# Replacements in a minibinder against ribosomal RNA large subunit methyltransferase E

The target is ribosomal RNA large subunit methyltransferase E from Methanobacteriales.

Target sequence: MGSRWQMEKKHDPYYKKAKKEDYRSRASYKIKQLDKKFKLIKEGDTVVDLGAAPGGWSQVALEKVGEEGLVIGVDLNRIKPFPEENFHGIRGDFTTTEVQEKVMNLIGGKAKVVISDASPSLCGIKNIDQLRSIDLTNTVIGIADNILEPKGNLVMKVFQGPEYKDMLTRLKKKYRQVKTTKPPSSRKKSSEMYVVGLDFKPKKNKKSKD

Starting binder sequence: MSERALYLYLMYSYFYSQGIIDDKDLLDRFAAKNGSPEDFEEEERKVEEALSEFSPEELERIAARVARLMARQ

Backbone model:
């Protein structure tokens, strides 16, 4: 009896399209669809891709930023190298201060866009997994707070759950617009959602944070 | 004690045992308010096993959040 999950992968139209168009994964179509809708990434931008492996989102970012832009990819797993000289991969845990400092050093300033399709590692204990998911989301938000330039953009994967509404409320204070969406290429049964923060507003005064 | 309260209690107990959190009074007040279910040794073992694989920085962030959630109860 073959794996059900392997059979679903074979029949996924975005899996087949990715192989035909030489994209690294179907996830490439998620960021393409998000960028088409929200105009996140422009030529010359510096983009940081958190949870980048195998590189589907970074590949699309490289196409969008062109030779004068910069793409930094960070993942626990090795990111397959790109021929482009303006891509830099960091193998590490971006939730740690050490890796975040490496990212900041490589970009040498601020980033225009932070993108993240990262998922937490799940241990199978619902109450712990929910906290881990919230922690990952908050960490991505915190990295973006530190490295985004004014008018920069954030897009990140989240899973609905406790504190989702509170997270959106906090983001609305940091970005001129906050949108939520599920790209057409996302699997219908997935609880994943994408949160897009448009037009970052750097802090003017100290404010309480959760 | 509800399932959520149990796991908050078990996680906090782990953080306390590791020196990540030092407020024993919060744990005691939480237990007094929510009760203590019997026979949670297996759940305790699973929680300890899961949390032992977390980085120190993740543990500190999660510990702070667990403490805030328990304080609201």
């Amino acid at each position: 009896m073959g794996s059900r999950w392997q059979m679903e992968k074979k029949h996924d139209p975005y899996y087949k399209k990715a192989k035909k168009e030489d994209y690294r994964s179907r996830a490439s179509y998620k960021i393409k669809q998000l960028d088409k809708k929200f105009k996140l990434i422009k030529e010359g931008d510096t983009v940081v891709d958190l949870g980048a492996a195998p590189g589907g989102w970074s590949q699309v970012a490289l196409e969008k930023v062109g030779e004068e832009g910069l793409v930094i990819g960070v993942d626990l797993n090795r990111i397959k190298p790109f021929p482009e000289e303006n891509f830099h991969g960091i193998r590490g845990d971006f939730t740690t201060t050490e890796v975040q400092e490496k990212v900041m050093n490589l970009i040498g300033g601020k980033a225009k866009v932070v993108i993240s399709d990262a998922s937490p590692s799940l241990c199978g204990i619902k109450n712990i997994d929910q906290l881990r998911s919230i922690d990952l989301t908050n960490t991505v938000i915190g990295i973006a707070d530190n490295i985004l330039e004014p008018k920069g953009n954030l897009v990140m994967k989240v899973f609905q759950g406790p504190e989702y509404k509170d997270m959106l409320t906090r983001l609305k204070k940091k970005y001129r617009q906050v949108k939520t969406t599920k790209p057409p290429s996302s699997r219908k049964k997935s609880s994943e959602m994408y949160v897009v923060g448009l037009d970052f507003k750097p802090k003017k005064n100290k404010k309480s944070k959760d | 004690m509800s399932e959520r309260a149990l796991y908050l209690y078990l996680m906090y107990s782990y953080f306390y045992s590791q020196g990540i959190i030092d407020d024993k009074d919060l744990l005691d007040r939480f237990a007094a308010k929510n009760g203590s279910p019997e026979d949670f040794e297996e759940e305790e073992r699973k929680v300890e096993e899961a949390l032992s694989e977390f980085s120190p920085e993740e543990l500190e962030r999660i510990a702070a959040r667990v403490a805030r959630l328990m304080a609201r109860q």

Every structure and outcome here is a computed prediction, with no measurement behind it.

1. Is there any binding benefit from F54W, in the loop between the binder's third and fourth helices? Prediction: no benefit, no harm. The phenylalanine rests against the target's I128 and R132, and tryptophan meets the same residues. The site appears to have room for a larger aromatic side chain without rewarding the extra surface. The starting sequence remains the best design so far.

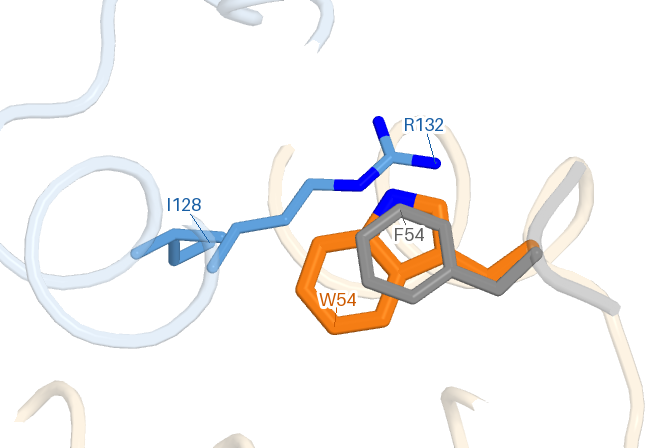
F54W beside target I128 and R132, with the old side chain in gray, the new one in orange and the target's residues in blue. These views use one predicted model apiece and draw its polar contacts as dashes; the text goes by what most predictions agree on, which may be fewer bonds.

2. Would E53K, in the binder's third helix, disrupt binding to the target? Prediction: yes, binding is weakened. Neither the glutamate nor the lysine keeps a steady contact with the target, so the contacts do not explain the loss. A charge reversal can act at a distance or within the binder, and either might apply here. E53 stays.

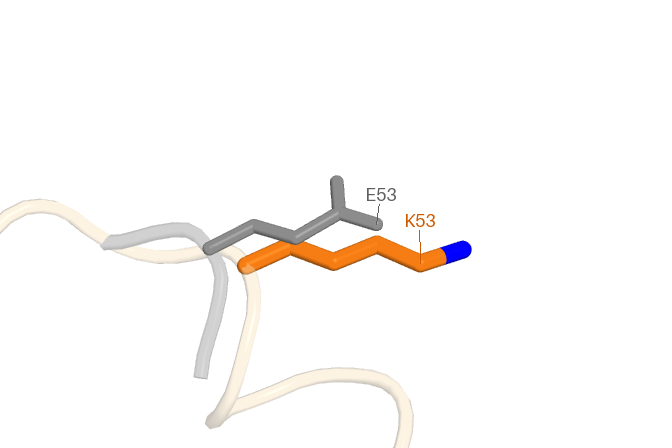
E53K, with no target residue near enough to draw.

3. What is your call on K46Y/F54Y: keep, cut, or indifferent? Prediction: cut; binding worsens sharply. Beforehand, K46 in the binder's third helix only grazes target I125, while F54 lies against target I128 and R132. With both tyrosines, the binder cannot be placed reliably on the target. A hydroxyl may be unwelcome beside the nonpolar I128, but this design cannot separate the two replacements.

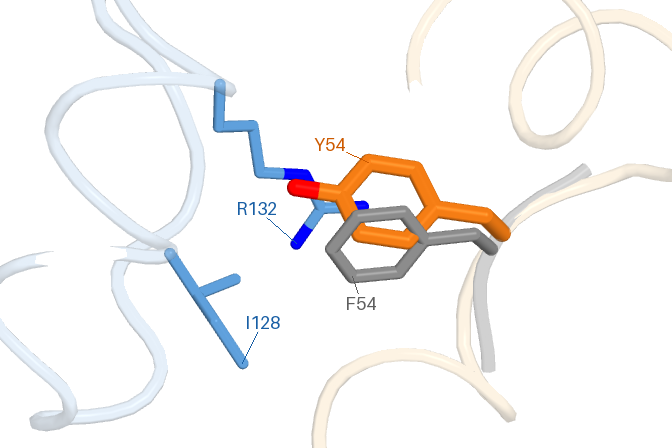
F54Y with target I128 and R132, the variant overlaid on the earlier design's pose.

4. Does binding rise after R65L/L69Y, both in the binder's fourth helix? Prediction: yes, it rises. R65 lies against target L131 and I134 and forms a salt bridge with E163; the leucine gives up that bridge and sits against I134 and D135. At binder position 69, leucine hardly reaches L131, whereas tyrosine contacts L131 and E163 and hydrogen-bonds to the latter. Binder R61 also gains a hydrogen bond to target T95. The pair plausibly shares out the arginine's nonpolar and polar jobs, though neither can be credited alone. Both enter the best design so far.

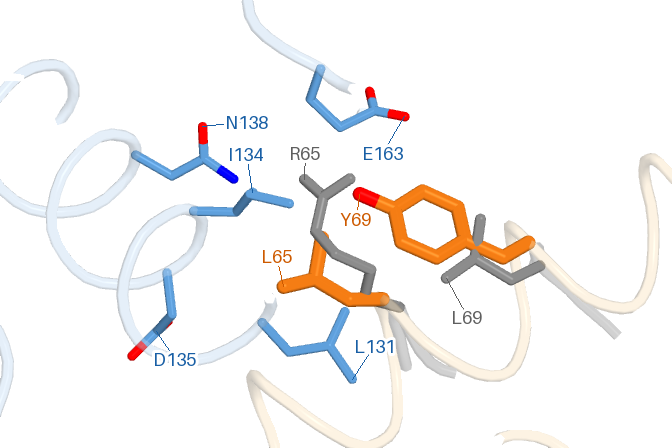
R65L/L69Y with target L131, I134, D135, N138 and E163.

5. Should E57D/R61F, in the fourth helix, be considered a downgrade from the best design so far? Prediction: yes, a severe downgrade. Binder E57 touches target T96, and R61 hydrogen-bonds to target T95 and forms a salt bridge with D135. The variant has no dependable bound structure. Phenylalanine can make neither of the arginine's polar interactions, a likely cause, although shortening E57 may contribute. Both replacements are dropped.

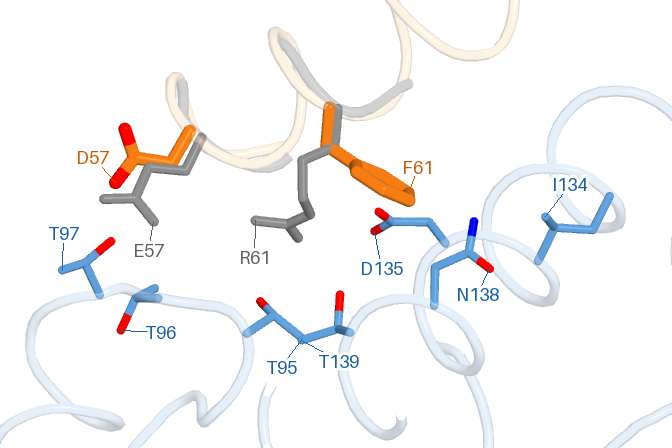
E57D/R61F overlaid on the earlier pose, with target residues including T95, T96, T97 and D135.

6. Does R4E/I62E bring any binding benefit? Prediction: none; it is a major liability. R4, in the binder's first helix, only brushes target N127 and P162, while I62, in the fourth, nestles against target L131 and D135. How the variant would sit is uncertain. Glutamate at 62 would put a negative charge beside a leucine and an aspartate, which looks unfavorable, but R4E may share the blame. Neither is retained.

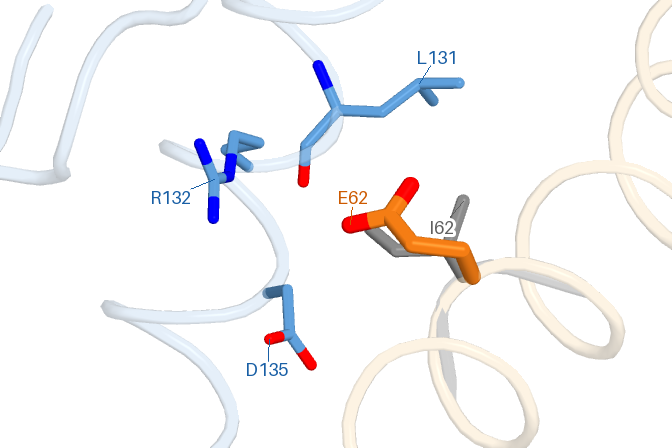
I62E superimposed on the earlier pose, with target L131, R132 and D135.

7. Would F54H disrupt binding? Prediction: yes, badly. The phenylalanine's fit against target I128 and R132 gives way to a complex with no trustworthy arrangement. This replacement comes alone, so the loss belongs to position 54. Histidine is aromatic but smaller and more polar, suggesting that a ring is not enough and its nonpolar character matters. F54 stays.

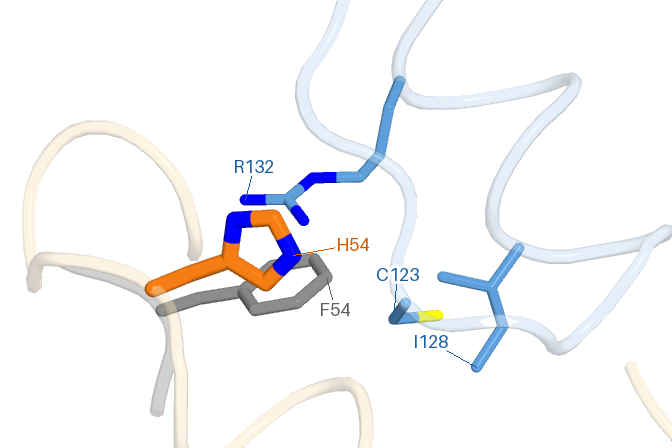
F54H overlaid on the earlier pose, with target C123, I128 and R132.

8. Keep, cut, or indifferent: what do you say to F54Y/R68H? Prediction: cut; binding worsens. Tyrosine holds on to target R132 but loses I128, as do binder V47 and L51. Binder E57 gains a hydrogen bond to target T97, while E58 comes near the like charge of target D93. Position 68, in the fourth helix, has no lasting target contact in either form. Poorer coverage of I128 is a reasonable explanation, though the replacements are not separated here.

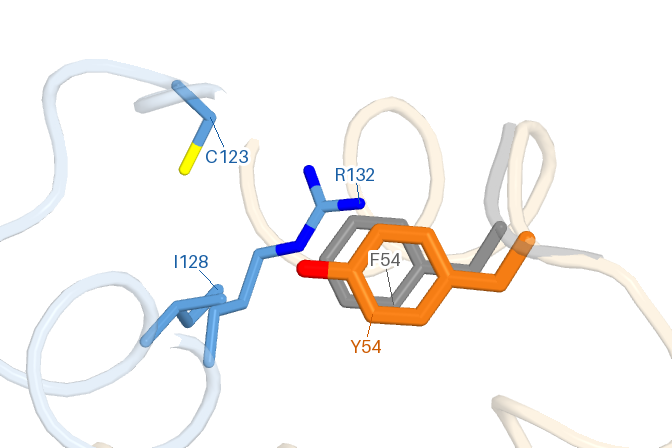
F54Y beside target C123, I128 and R132.

9. Can you determine whether binding rises after L8Y, in the binder's first helix? Prediction: yes, it rises. The leucine makes no steady contact, but the longer tyrosine reaches target L131. Elsewhere, binder E57 loses its packing against target T96, and R61 loses its hydrogen bond to the backbone of T95. Covering more of the nonpolar L131 apparently outweighs those losses. Y8 joins the best design so far.

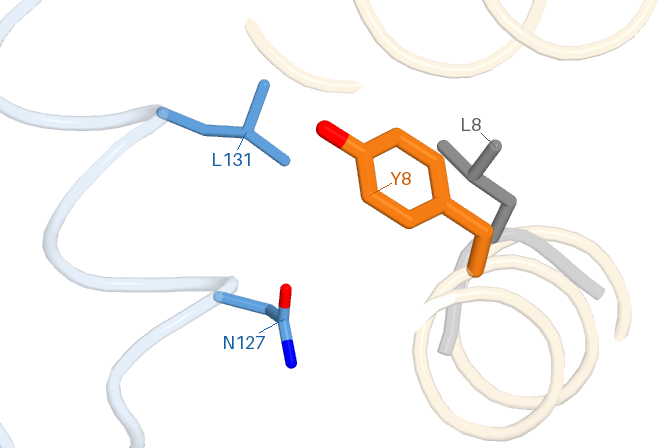
L8Y beside target N127 and L131.

10. Is L51R/E58N a downgrade from the best design so far? Prediction: yes, a large one. L51, in the binder's third helix, leans on target I128. E58, in the fourth, forms a salt bridge with target R132, despite lying near the negative D135. The variant finds no convincing position. It brings charge to a nonpolar contact and removes charge from an ionic one, and either could be costly. Both replacements are discarded.

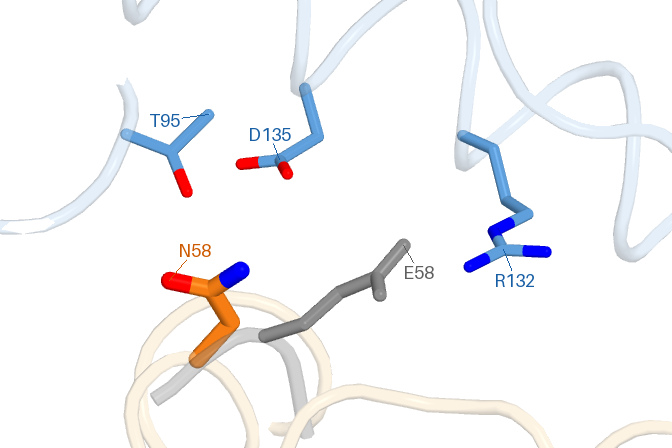
E58N superimposed on the earlier pose, with target T95, R132 and D135.

11. Is there anything to gain from R61I/R72Q, both in the fourth helix? Prediction: nothing; it is a serious liability for binding. Binder R61 hydrogen-bonds to target T95 and pairs with D135, while R72 pairs with target E163. The variant's placement is unresolved, but neither isoleucine nor glutamine can form a salt bridge. The result suggests that these target acids favor positive partners, without showing which arginine matters more. Both arginines stay.

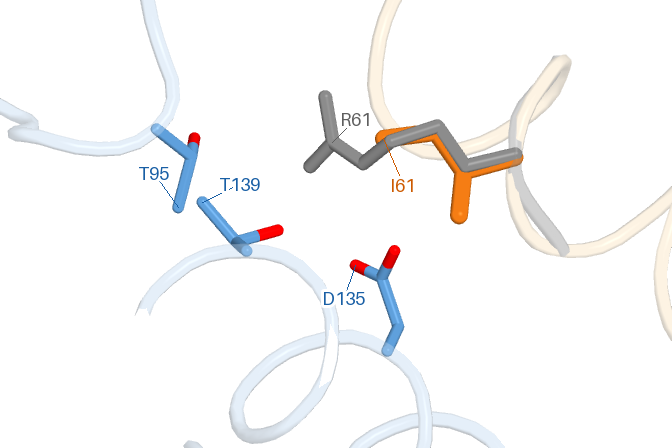
R61I overlaid on the earlier pose, with target T95, D135 and T139.

12. Would Y8Q/F54H disrupt binding to the target? Prediction: yes, severely. Glutamine loses the tyrosine's contact with target L131, and histidine leaves I128, although it still touches R132 and now hydrogen-bonds to it. Target R132 also gains a hydrogen bond to the backbone of binder A50 and trades its salt bridge with E58 for one with E53. Binder E57 regains target T96, while I62 loses D135. The new polar contacts seem a poor exchange for the lost nonpolar packing, and the design is set aside.

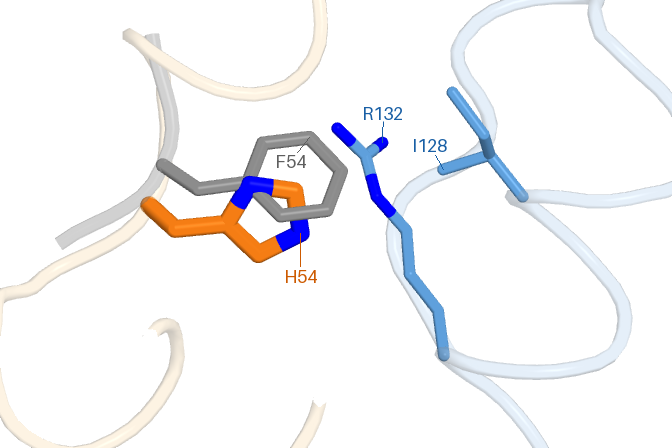
F54H beside target I128 and R132.

13. How would you call I62E/R72H: keep, cut, or indifferent? Prediction: cut; binding worsens greatly. Binder I62 sits against target L131 and D135, and R72 bridges to target E163. The variant yields no reliable complex from which to read new contacts. Adding an acid and removing an arginine both make the fourth helix more negative where it faces target acids, a plausible cause that cannot be assigned to one replacement.

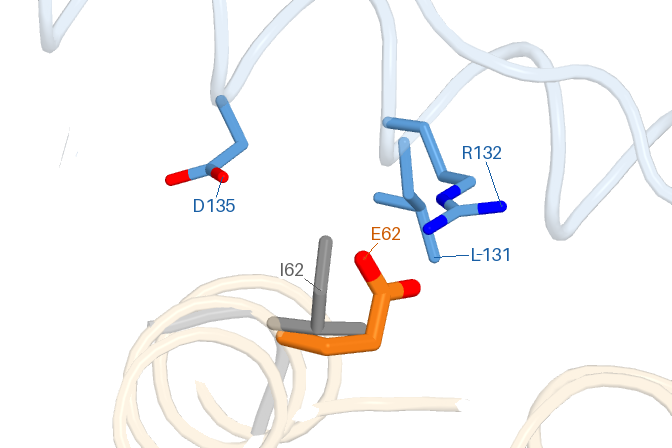
I62E overlaid on the earlier pose, with target L131, R132 and D135.

14. Does binding rise after E3R/V47L? Prediction: no, it falls steeply. E3, in the binder's first helix, just skims target N127, and the arginine has no steady partner. V47, in the third helix, fits against target I128, whereas leucine only grazes I125 and I128. A larger nonpolar side chain need not pack better, and shape may be the trouble. Still, these modest contact changes do not fully explain so large a fall, and the charge reversal may contribute. Neither is carried forward.

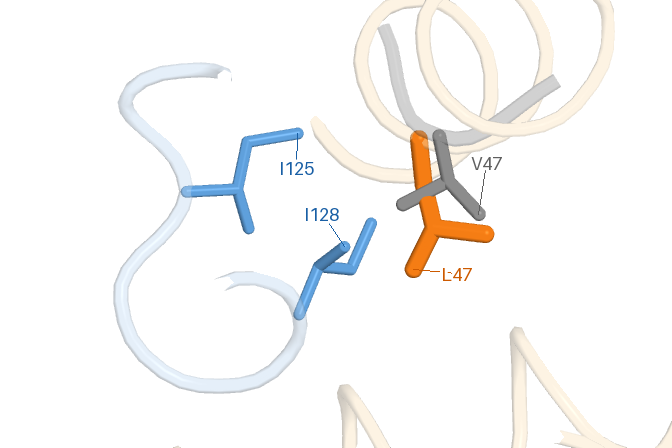
V47L beside target I125 and I128.

15. Should we regard F54L/I62E as a downgrade from the best design so far? Prediction: yes, a substantial downgrade. The binder sits differently on the target. Leucine at 54 keeps neither of the ring's contacts with target I128 and R132. Position 62 leaves target L131 and D135, its glutamate instead touching C123 and forming a salt bridge with R132. That bridge apparently cannot compensate for the original packing, so F54 and I62 stay.

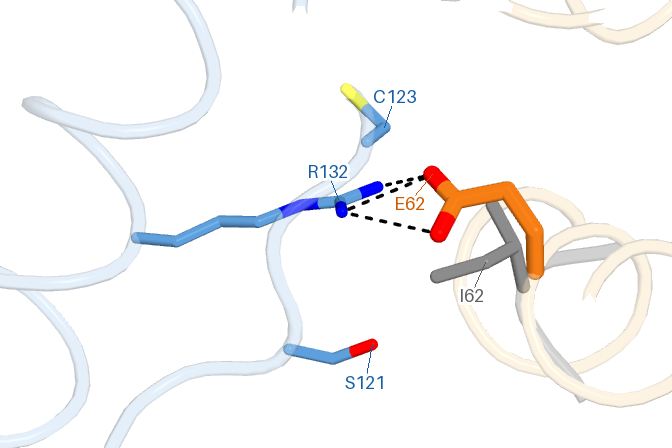
I62E with target S121, C123 and R132, the old binder overlaid on the new pose.

16. Is there any binding benefit from E60Q/A67R, in the binder's fourth helix? Prediction: yes, a benefit. Neither position holds a steady target contact before or after. Elsewhere, binder Y8 adds a contact with target N127, and R61 recovers its hydrogen bond to the backbone of target T95. The effect seems indirect: a more positive helix may suit the nearby target acids, or settle a little differently. The pair goes into the best design so far.

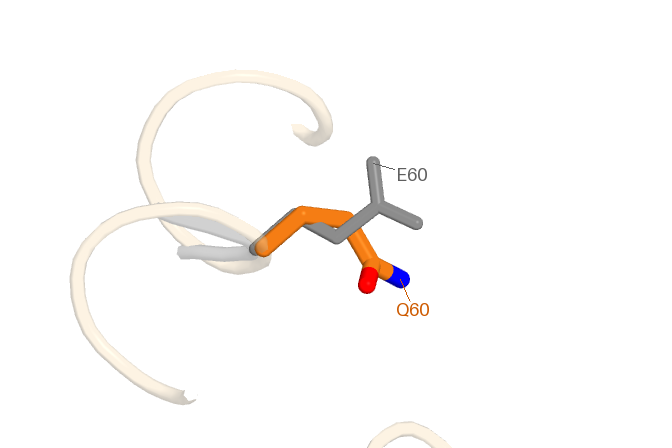
E60Q, with no target residue close enough to show.

17. Would F54Y on its own disrupt binding? Prediction: yes, and by a wide margin. Tyrosine touches target I128 and R132 just as phenylalanine does, so the contacts leave the loss unexplained. The only chemical difference is a hydroxyl, which may be costly to accommodate here. Bulk alone is an unlikely reason, since tryptophan is tolerated in the starting design. F54 is kept.

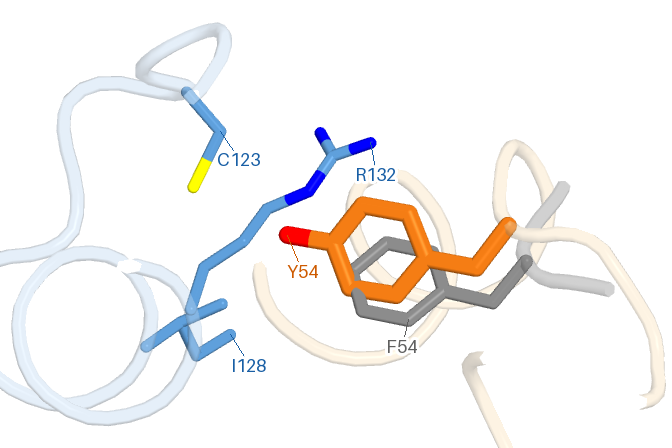
F54Y with target C123, I128 and R132.

18. What is your call on E57F/E58D: keep, cut, or indifferent? Prediction: cut; binding is much worse. Binder E57 makes only glancing contact with target T95, T96 and T97, while E58 forms the salt bridge with target R132. No credible bound arrangement emerges for the variant. Aspartate keeps the charge but may lack the reach, and phenylalanine may fit poorly beside the threonines; either could account for the loss.

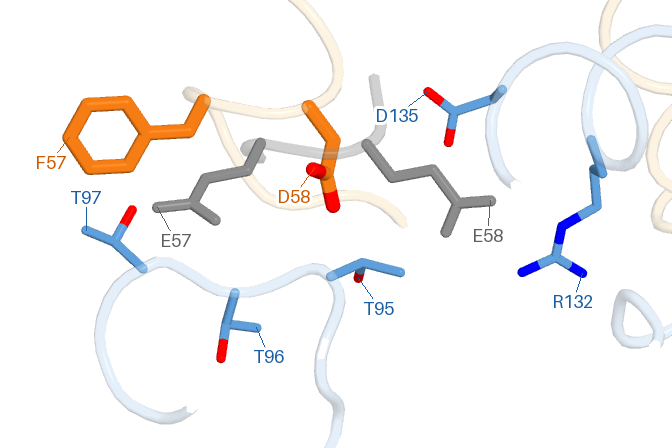
E57F/E58D overlaid on the earlier pose, with target T95, T96, T97, R132 and D135.

The best design overall is design 16, which carries L8Y/E60Q/R65L/A67R/L69Y. It is predicted to bind far better than the starting design, and its interface is modelled with confidence.

Final binder sequence: MSERALYYYLMYSYFYSQGIIDDKDLLDRFAAKNGSPEDFEEEERKVEEALSEFSPEELQRIAALVRRYMARQ

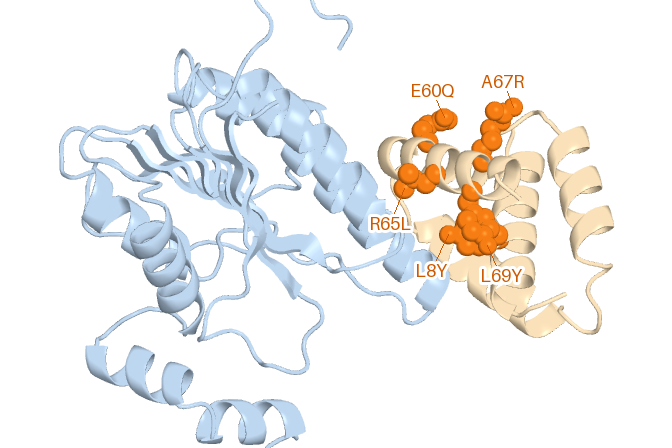
The whole final complex, with the target in pale blue, the binder in pale orange and the side chains that differ from the start as orange spheres.

So what does this target want from a binder? The predictions favor nonpolar cover over its I128 and L131. Binder M11, L51 and F54 meet I128, while Y8, M11, I62 and L65 meet L131. Alongside, binder Y7 rests on target I125 and N127, and A50 on C123. Position 8 does better with tyrosine than leucine, and position 54 favors phenylalanine, with tryptophan tolerated. L65 and Y69 are favored as a pair, although Y69 is not among the final design's steady contacts.

Around that patch, the predictions favor long side chains of complementary charge: binder E58 for target R132, R61 for D135 and the backbone of T95, and R72 for E163. Binder R4 adds a hydrogen bond to target Q130, and Q60 and R67 together appear to help without a steady contact of their own.

The clearest things to avoid are tyrosine and histidine at binder position 54. The predictions also disfavor leucine at 47 or 54, charge at 51 or 62, and loss or shortening of the salt-bridging side chains, though that evidence comes from paired replacements. Lysine at 53 is disfavored on its own, so even a position with no steady target contact should not be assumed free to change.